Student: What chemical problem does this site on the small ribosomal subunit protein uS8 from Ruegeria pomeroyi pose?

Tutor: Acidic and basic side chains lie among exposed hydrophobic groups and loop backbone, so a binder has to reconcile opposite charges with nonpolar packing. Every structure and outcome here is computed, and none is measured.

Student: The target sequence is MNDPIGDMLTRIRNAQLRGKSTVSTPGSKLRAWVLDVLADEGYIRGYEKSTDVNGHPTLNIELKYYEGEPVIRELKRVSKPGRRVYMGVKDIPSVRQGLGVSIVSTPKGVMSDANARSNNVGGEVLCTVF

The starting minibinder, our first running best, is DEAEARRLLEEAFRLLRKMRRVRRAMRRASRDGRRALYRAREELLEQILPLAKQLRKLSPKYMQEMRKGYRRVMIDEDQ

Computed backbone of the complex, before any changes:
């Protein structure tokens, strides 16, 4: 089963285990939107769009460490292609009592659980981070 | 009530100051020393999470203050 978001999250986790400063993943709009939320919430330094040798889009993710430790402690895929998870705004889970973030795909865009609540929208819960 | 929420927030900040000290010590630690500090950090997190749960129920505004403090210690780089 193809799961582009799950693949990206796995690449991030593996790169952090090895202490790498960057990790690449195939590019897509959805991947970039998830990375935007991670960057806005401070979990990564950012990312750069590029092209591989065959002309395919690539995202180069700049990983974040603080005092030698990865800023991302937990990174969990929630909704998967074979088992989608949709939540109304009131049902969006709080990650670690609100200290972490849920990333939700909503009609108004891909955003954090806090922003989804502010916009009074629910959606597909893509992943959580802590 | 308000007094209980403030007490919980003050306790959370006390634990976050300890977390900050652990974080700073990790920068200077040997590999063996870092393992002990990692354990200490996780033990502090285990104390912080129940406070966050209680504070969320009593005062969303104070929970936001706690969240800001947590992020300053664990996510945002110092200036």
């Amino acid at each position: 089963m193809n799961d582009p978001i799950g693949d990206m999250l796995t690449r991030i986790r593996n790169a952090q285990l090895r202490g790498k400063s960057t990790v690449s993943t195939p590019g897509s709009k959805l991947r970039a939107w998830v990375l935007d939320v991670l960057a806005d919430e401070g979990y990564i330094r950012g990312y750069e769009k590029s092209t591989d040798v065959n002309g395919h889009p690539t995202l180069n993710i700049e990983l974040k460490y603080y005092e030698g430790e990865p800023v991302i402690r937990e990174l969990k895929r929630v909704s998967k292609p074979g088992r989608r998870v949709y939540m109304g705004v009131k049902d969006i889970p709080s990650v670690r009592q609100g200290l972490g973030v849920s990333i939700v795909s909503t009609p108004k865009g891909v955003m954090s659980d806090a922003n989804a609540r502010s916009n009074n929208v629910g959606g597909e819960v893509l992943c959580t981070v802590f | 009530d308000e007094a209980e929420a403030r007490r919980l927030l003050e306790e959370a900040f006390r634990l976050l100051r300890k977390m900050r000290r652990v974080r700073r010590a990790m920068r200077r630690a040997s590999r063996d020393g870092r393992r002990a500090l990692y354990r200490a950090r996780e033990e502090l997190l285990e104390q912080i999470l129940p406070l966050a749960k209680q504070l969320r129920k009593l005062s969303p505004k104070y929970m936001q203050e706690m969240r800001k403090g947590y992020r300053r210690v664990m996510i945002d780089e110092d200036q």

The opening round puts asparagine in place of the binder's Arg67 and tyrosine in place of its Arg72, both in helix 3. Arg67 pairs with target Glu41, hydrogen-bonds to target Gly98's backbone and lies against target Leu99; Arg72 grazes target Tyr66.

Tutor: The variant scores far below the running best. Asn67 retains only the Leu99 contact, and Tyr72 finds no steady partner. Asparagine is probably too short for arginine's polar bonds, though either mutation could be responsible.

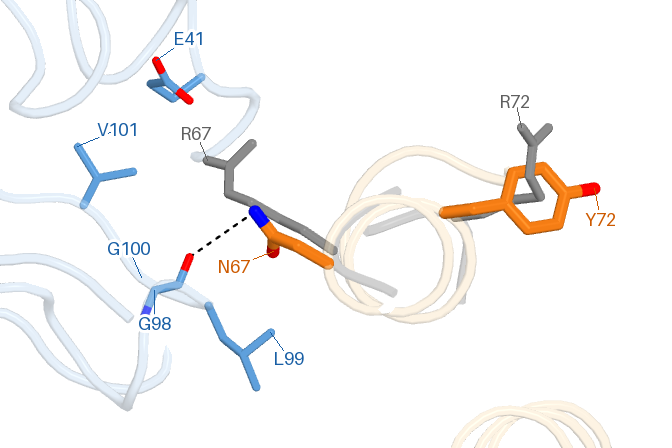
Asparagine replacing Arg67 and tyrosine replacing Arg72, with target Glu41, Gly98 and Leu99; old side chains are gray, new ones orange and target residues blue. Dashes in these pictures mark polar contacts in a single prediction; only those that persist from model to model count as bonds in the text.

Student: What about alanine in place of Arg23 and glutamine in place of Arg27, in helix 1? Arg23 hydrogen-bonds to target Tyr66, Arg27 forms a salt bridge with target Glu67, and both rest against that glutamate.

Tutor: These are predicted to weaken binding. Ala23 hardly reaches the target, and Gln27 offers Glu67 a neutral hydrogen bond. This acidic loop plausibly prefers long, positive neighbors.

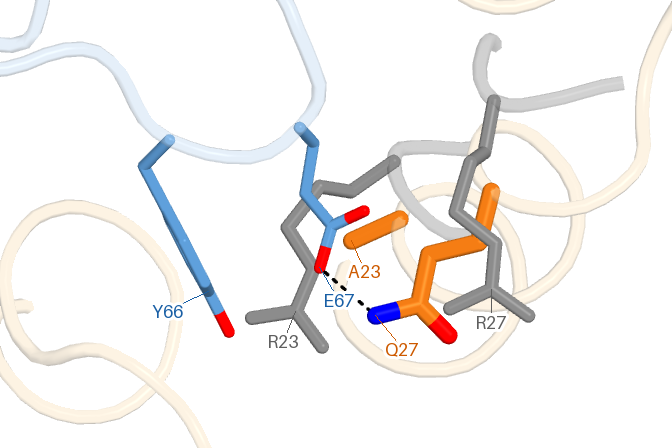
Alanine replacing Arg23 and glutamine replacing Arg27, beside target Tyr66 and Glu67.

Student: And histidine in place of Arg56, with phenylalanine in place of Tyr70? Arg56, in helix 2, hydrogen-bonds to target Ser94 and leans on target Gln97; Tyr70, in helix 3, covers target Leu99 and Phe130.

Tutor: That underperforms in silico. Phe70 preserves the packing, while His56 touches Gln97 but misses Ser94. The shorter reach or the missing tyrosine hydroxyl may matter.

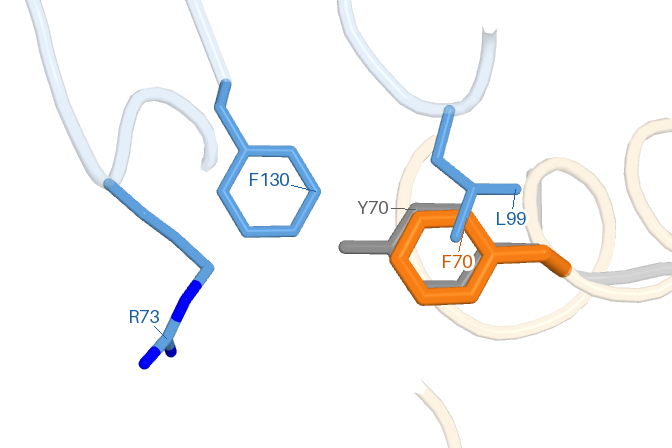
Phenylalanine replacing Tyr70, near target Arg73, Leu99 and Phe130.

Student: Suppose we put leucine in place of Arg56 and glutamate in place of Asp76, a tail residue with a backbone hydrogen bond to target Tyr66?

Tutor: It scores below the running best. Leu56 only brushes target Gln97, Glu76 loses steady contact, and binder Asp78 releases target Tyr66. Leucine cannot hydrogen-bond to target Ser94, and the tail appears easily unsettled.

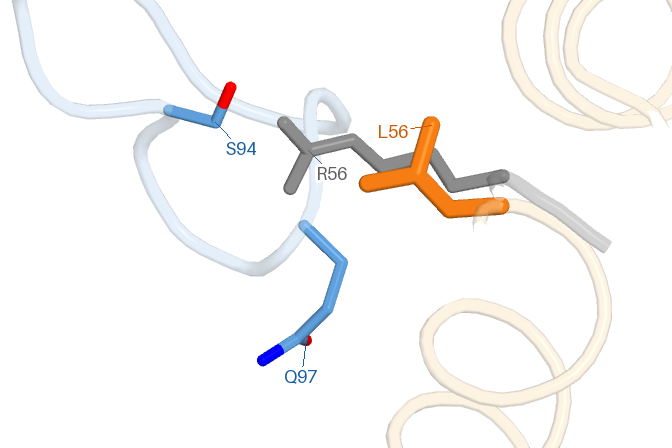
Leucine replacing Arg56, with target Ser94 and Gln97.

Student: How does glutamine in place of Arg56 fare with leucine in place of Ile75? That helix 3 isoleucine nestles against target Gly42, Tyr43 and Val71, its backbone bonded to target Lys64.

Tutor: The combination is predicted to be damaging. Gln56 makes no lasting contact, and Leu75 keeps everything except Gly42. Isoleucine's branching may fit better, but the effects aren't separable.

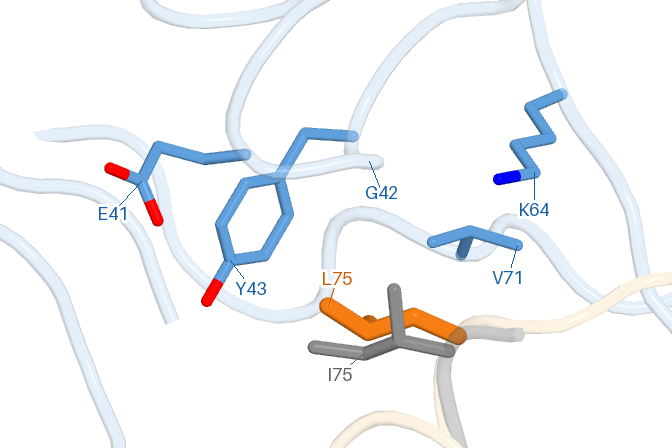
Leucine replacing Ile75, among target Gly42, Tyr43, Lys64 and Val71.

Student: Take leucine in place of Arg23, which bonds to target Tyr66, and tyrosine in place of Glu42, which skims target Arg73 from helix 2.

Tutor: Binding is predicted to weaken sharply. Leu23 touches only target Glu67, Tyr42 has no stable partner, and binder Asp78 lets go of target Tyr66. A nonpolar side chain likely suits this acidic loop poorly.

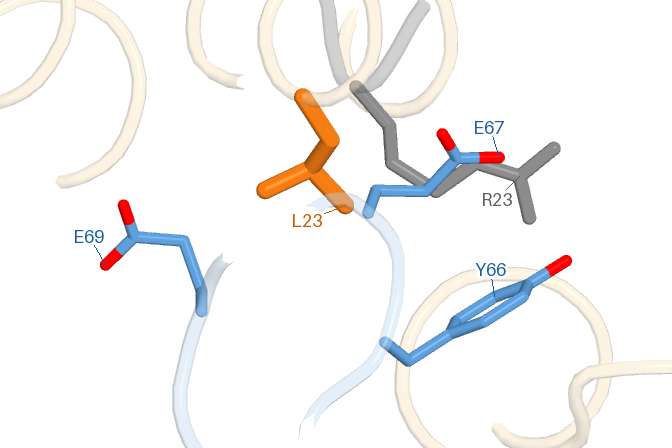
Leucine replacing Arg23, near target Tyr66, Glu67 and Glu69.

Student: What happens with glutamine in place of Tyr70 and aspartate in place of Glu77? Tyr70 covers the hydrophobic patch; the tail's Glu77 pairs with target Arg45 and lies along target Lys64 and Tyr66.

Tutor: This scores far below the running best, with no reliable bound arrangement from which to read contacts. Removing the ring and shortening the acid could each undermine the fit.

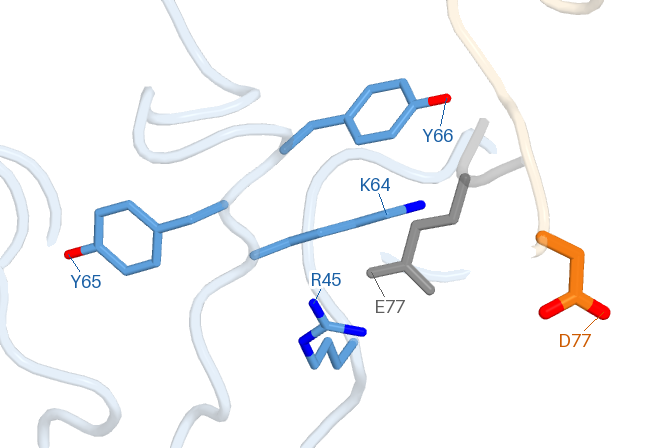
Aspartate replacing Glu77, overlaid on the earlier design's pose, with target Arg45, Lys64 and Tyr66.

Student: Consider lysine in place of both Arg23 and Arg67, whose partners include target Tyr66 and target Glu41, respectively.

Tutor: The pair is predicted to be tolerated, scoring about level, and the running best stands. Lys23 still touches Tyr66, without the hydrogen bond; Lys67 holds target Gly98 and Leu99, without the salt bridge. Length and positive charge seem to matter more than those particular bonds.

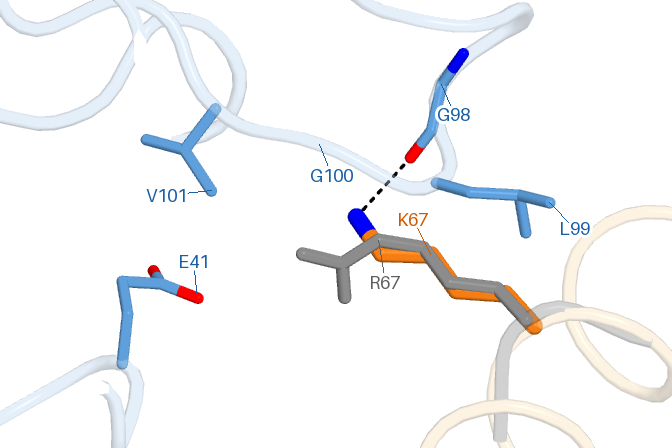
Lysine replacing Arg67, with target Glu41, Gly98 and Leu99.

Student: What of aspartate in place of Leu49 and serine in place of Met63? Leu49, in helix 2, presses on target Arg96, and Met63, in helix 3, on target Leu99.

Tutor: The variant underperforms badly in silico. Asp49 gains a salt bridge with Arg96, but Ser63 loses touch with the target. An exposed ion pair apparently cannot repay the lost hydrophobic packing.

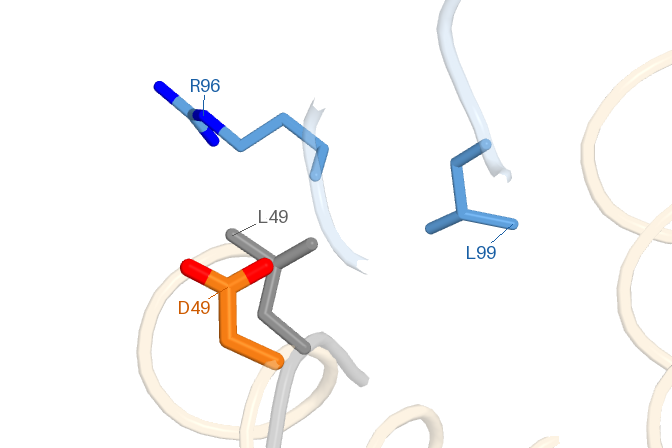
Aspartate replacing Leu49, near target Arg96 and Leu99.

Student: Now phenylalanine in place of Tyr70, over target Leu99 and Phe130, plus glutamine in place of Met74, which lightly touches target Tyr66, Val71 and Arg73 from helix 3.

Tutor: Predicted binding weakens. Both keep their neighbors, so local contacts don't explain it, although binder Asp78 loses its bonds to target Tyr66. Both Phe70 variants underperform, hinting that the hydroxyl helps.

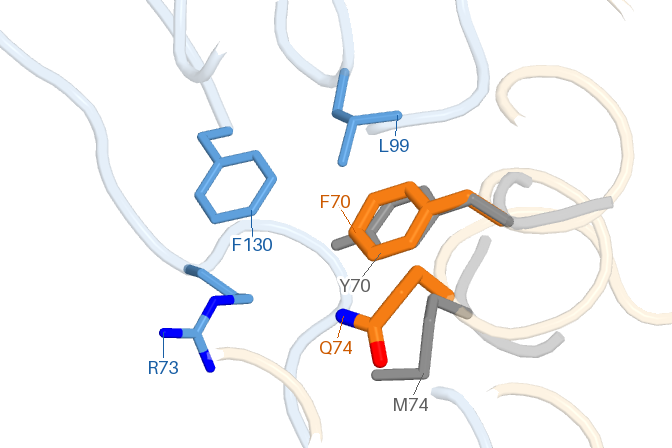
Phenylalanine replacing Tyr70 and glutamine replacing Met74, with target Arg73, Leu99 and Phe130.

Student: And alanine in place of Leu45, which meets target Phe130 from helix 2, with isoleucine in place of Met63, against target Leu99?

Tutor: That is predicted to be severely damaging, and no dependable complex emerges. Alanine may leave a gap, while branched isoleucine may not follow methionine's flexible path.

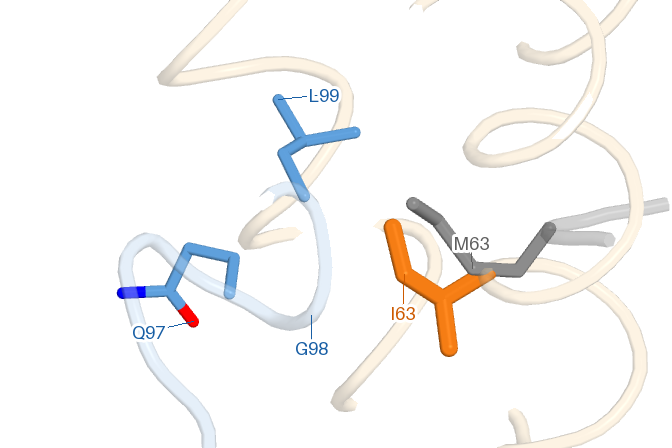
Isoleucine replacing Met63, beside target Gln97, Gly98 and Leu99.

Student: How about lysine in place of Arg56, the partner of target Ser94 and Gln97, and serine in place of Arg67, which spans target Glu41, Gly98 and Leu99?

Tutor: It scores below the running best. Lys56 preserves both contacts, whereas Ser67 keeps only the Gly98 bond. Since lysine at 67 retains Leu99 and is tolerated, lost length there is a plausible cause.

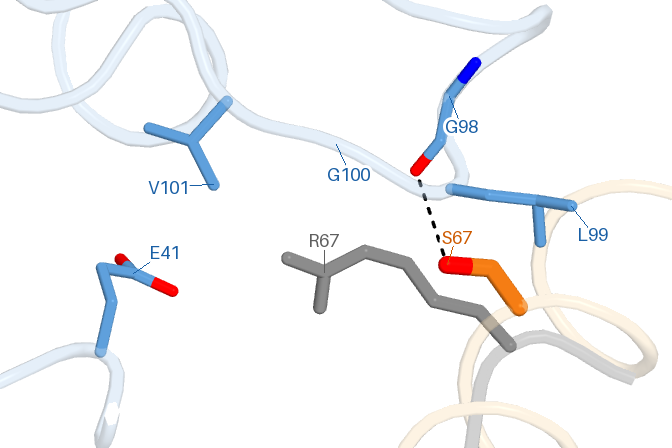
Serine replacing Arg67, with target Glu41, Gly98 and Leu99.

Student: Next comes isoleucine in place of Ala52, which sits against target Gln97 from helix 2, and leucine in place of Tyr70, on the hydrophobic patch.

Tutor: The design falls far below the running best in silico, with no trustworthy placement on the target. Isoleucine may crowd a tight spot, and leucine lacks tyrosine's broad, flat face.

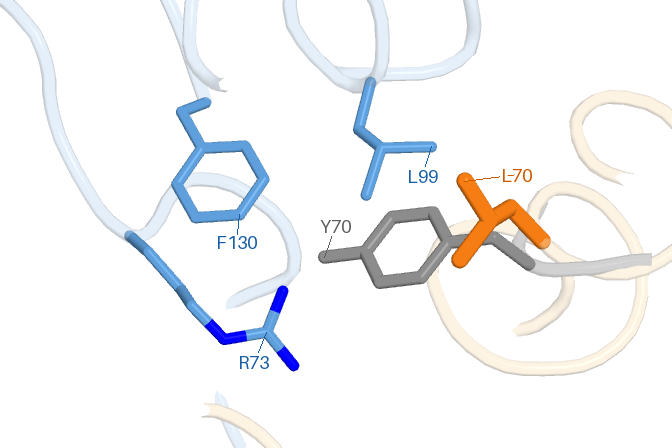
Leucine replacing Tyr70, overlaid on the earlier design's pose, with target Arg73, Leu99 and Phe130.

Student: What about glutamate in place of Arg41 and asparagine in place of Asp78? Arg41, in helix 2, pairs with target Glu69 but sits near target Arg73. The tail's Asp78 hydrogen-bonds to target Tyr66, close to target Glu67.

Tutor: This outperforms the running best in silico, and both mutations carry forward. Binder Glu41 pairs with Arg73, and Asn78 has no steady contact. Binder Tyr38 now hydrogen-bonds to Glu69, and binder Arg72's backbone to Tyr66, though binder Leu45 leaves target Phe130 and binder Arg23 nears Arg73. Relieving repulsion at either mutated position could explain the gain.

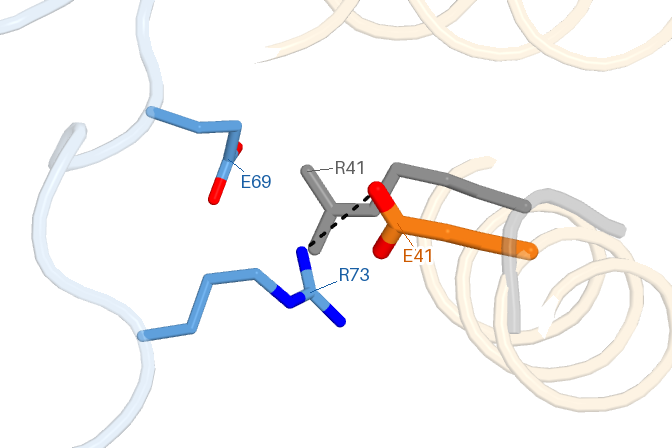
Glutamate replacing Arg41, with target Glu69 and Arg73.

Student: On that design, what of aspartate in place of Arg56, now hydrogen-bonded to target Gln97, and tyrosine in place of Arg72, with its backbone bond to target Tyr66?

Tutor: They are predicted to weaken binding greatly. Neither new residue holds a contact, and binder Asp76 also releases Tyr66. Aspartate is probably too short, and both Tyr72 variants lose that Asp76 bond, suggesting the ring disturbs the tail.

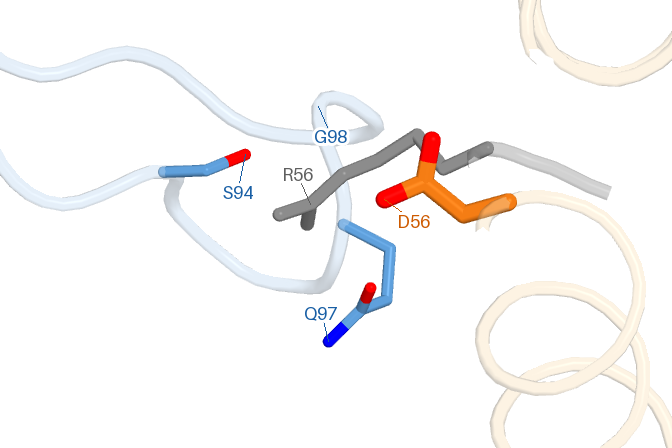
Aspartate replacing Arg56, near target Ser94, Gln97 and Gly98.

Student: And glutamine in place of Glu11, in helix 1, with arginine in place of Glu42? Neither steadily touches the target.

Tutor: The score is essentially unchanged, and neither mutation is kept. The new residues also stay clear of the target, presumably explaining the indifference.

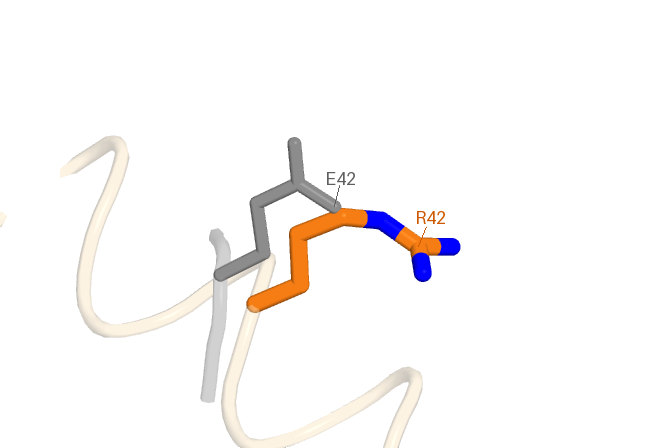
Arginine replacing Glu42, with no target residue close enough to draw.

Student: Take arginine in place of Tyr38 and glycine in place of Lys53, both in helix 2. Tyr38 hydrogen-bonds to and rests on target Glu69; Lys53 lies against target Gln97.

Tutor: These are predicted to strengthen binding, giving a new running best with both mutations. Arg38 forms a salt bridge with Glu69, Gly53 barely reaches Gln97, and binder Ala52 settles against target Leu99. Charge pairing may help, as may a closer approach allowed by glycine.

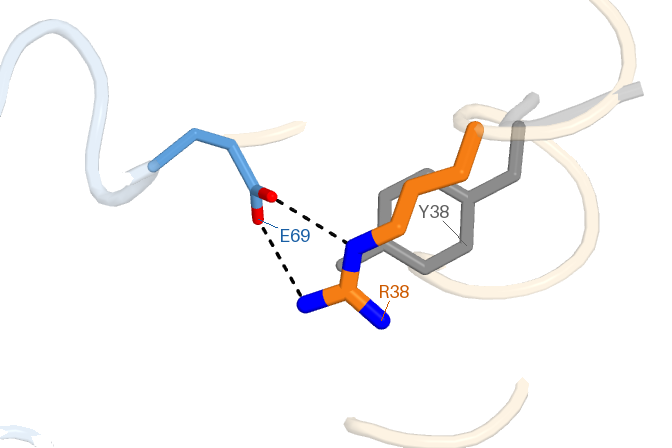
Arginine replacing Tyr38, beside target Glu69.

Student: What follows from lysine in place of the binder's Glu41 and glutamine in place of Met74? Glu41 pairs with target Arg73, and Met74 now packs against it.

Tutor: The variant scores below the running best. Lys41 brings positive charge back beside Arg73, and Gln74 only grazes it. Renewed repulsion fits the earlier result at 41, but both Gln74 variants underperform, so it may contribute too.

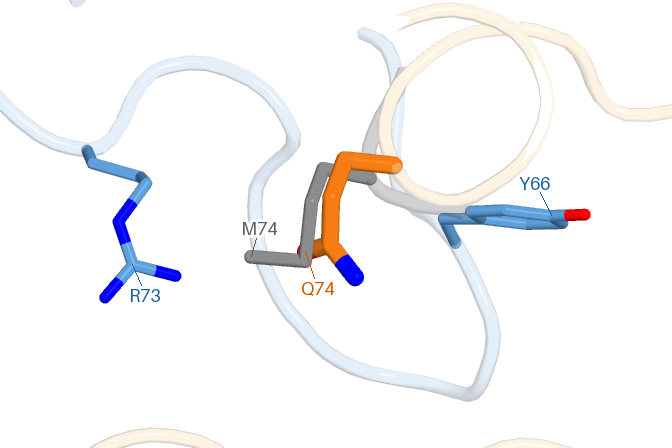
Glutamine replacing Met74, near target Tyr66 and Arg73.

Student: Which design is best overall?

Tutor: The one with arginine in place of Tyr38, glutamate in place of Arg41, glycine in place of Lys53 and asparagine in place of Asp78. It scores above the start, with a confidently predicted interface.

Its sequence is DEAEARRLLEEAFRLLRKMRRVRRAMRRASRDGRRALRRAEEELLEQILPLAGQLRKLSPKYMQEMRKGYRRVMIDENQ

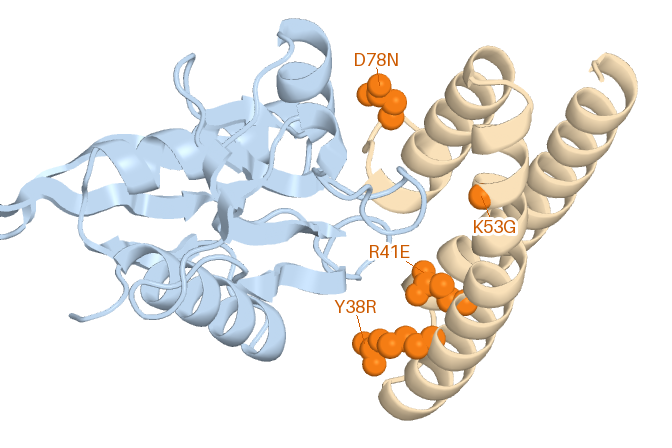
The final complex, with the target pale blue, the binder pale orange and side chains that differ from the start as orange spheres.

Student: So what does this target want from a binder?

Tutor: The predictions favor hydrophobic cover for target Leu99 and Phe130, from Met63, Tyr70 and a small Ala52, with Leu49 against target Arg96 and Ile75 against target Tyr43 and Val71. They favor long, positive side chains at binder positions 23, 27, 56 and 67, and charges matched locally: Arg38 for target Glu69, binder Glu41 and Met74 for target Arg73, Arg71 for target Glu41, and Glu77 for target Arg45. Backbone bonds to target Lys64 and Tyr66 hold the tail region.

Because the mutations come in pairs, individual preferences remain inferences. Still, the predictions argue against shortening the long polar contacts, shrinking or reshaping the hydrophobic cover, putting tyrosine at 72, or placing a positive charge at binder position 41 beside target Arg73.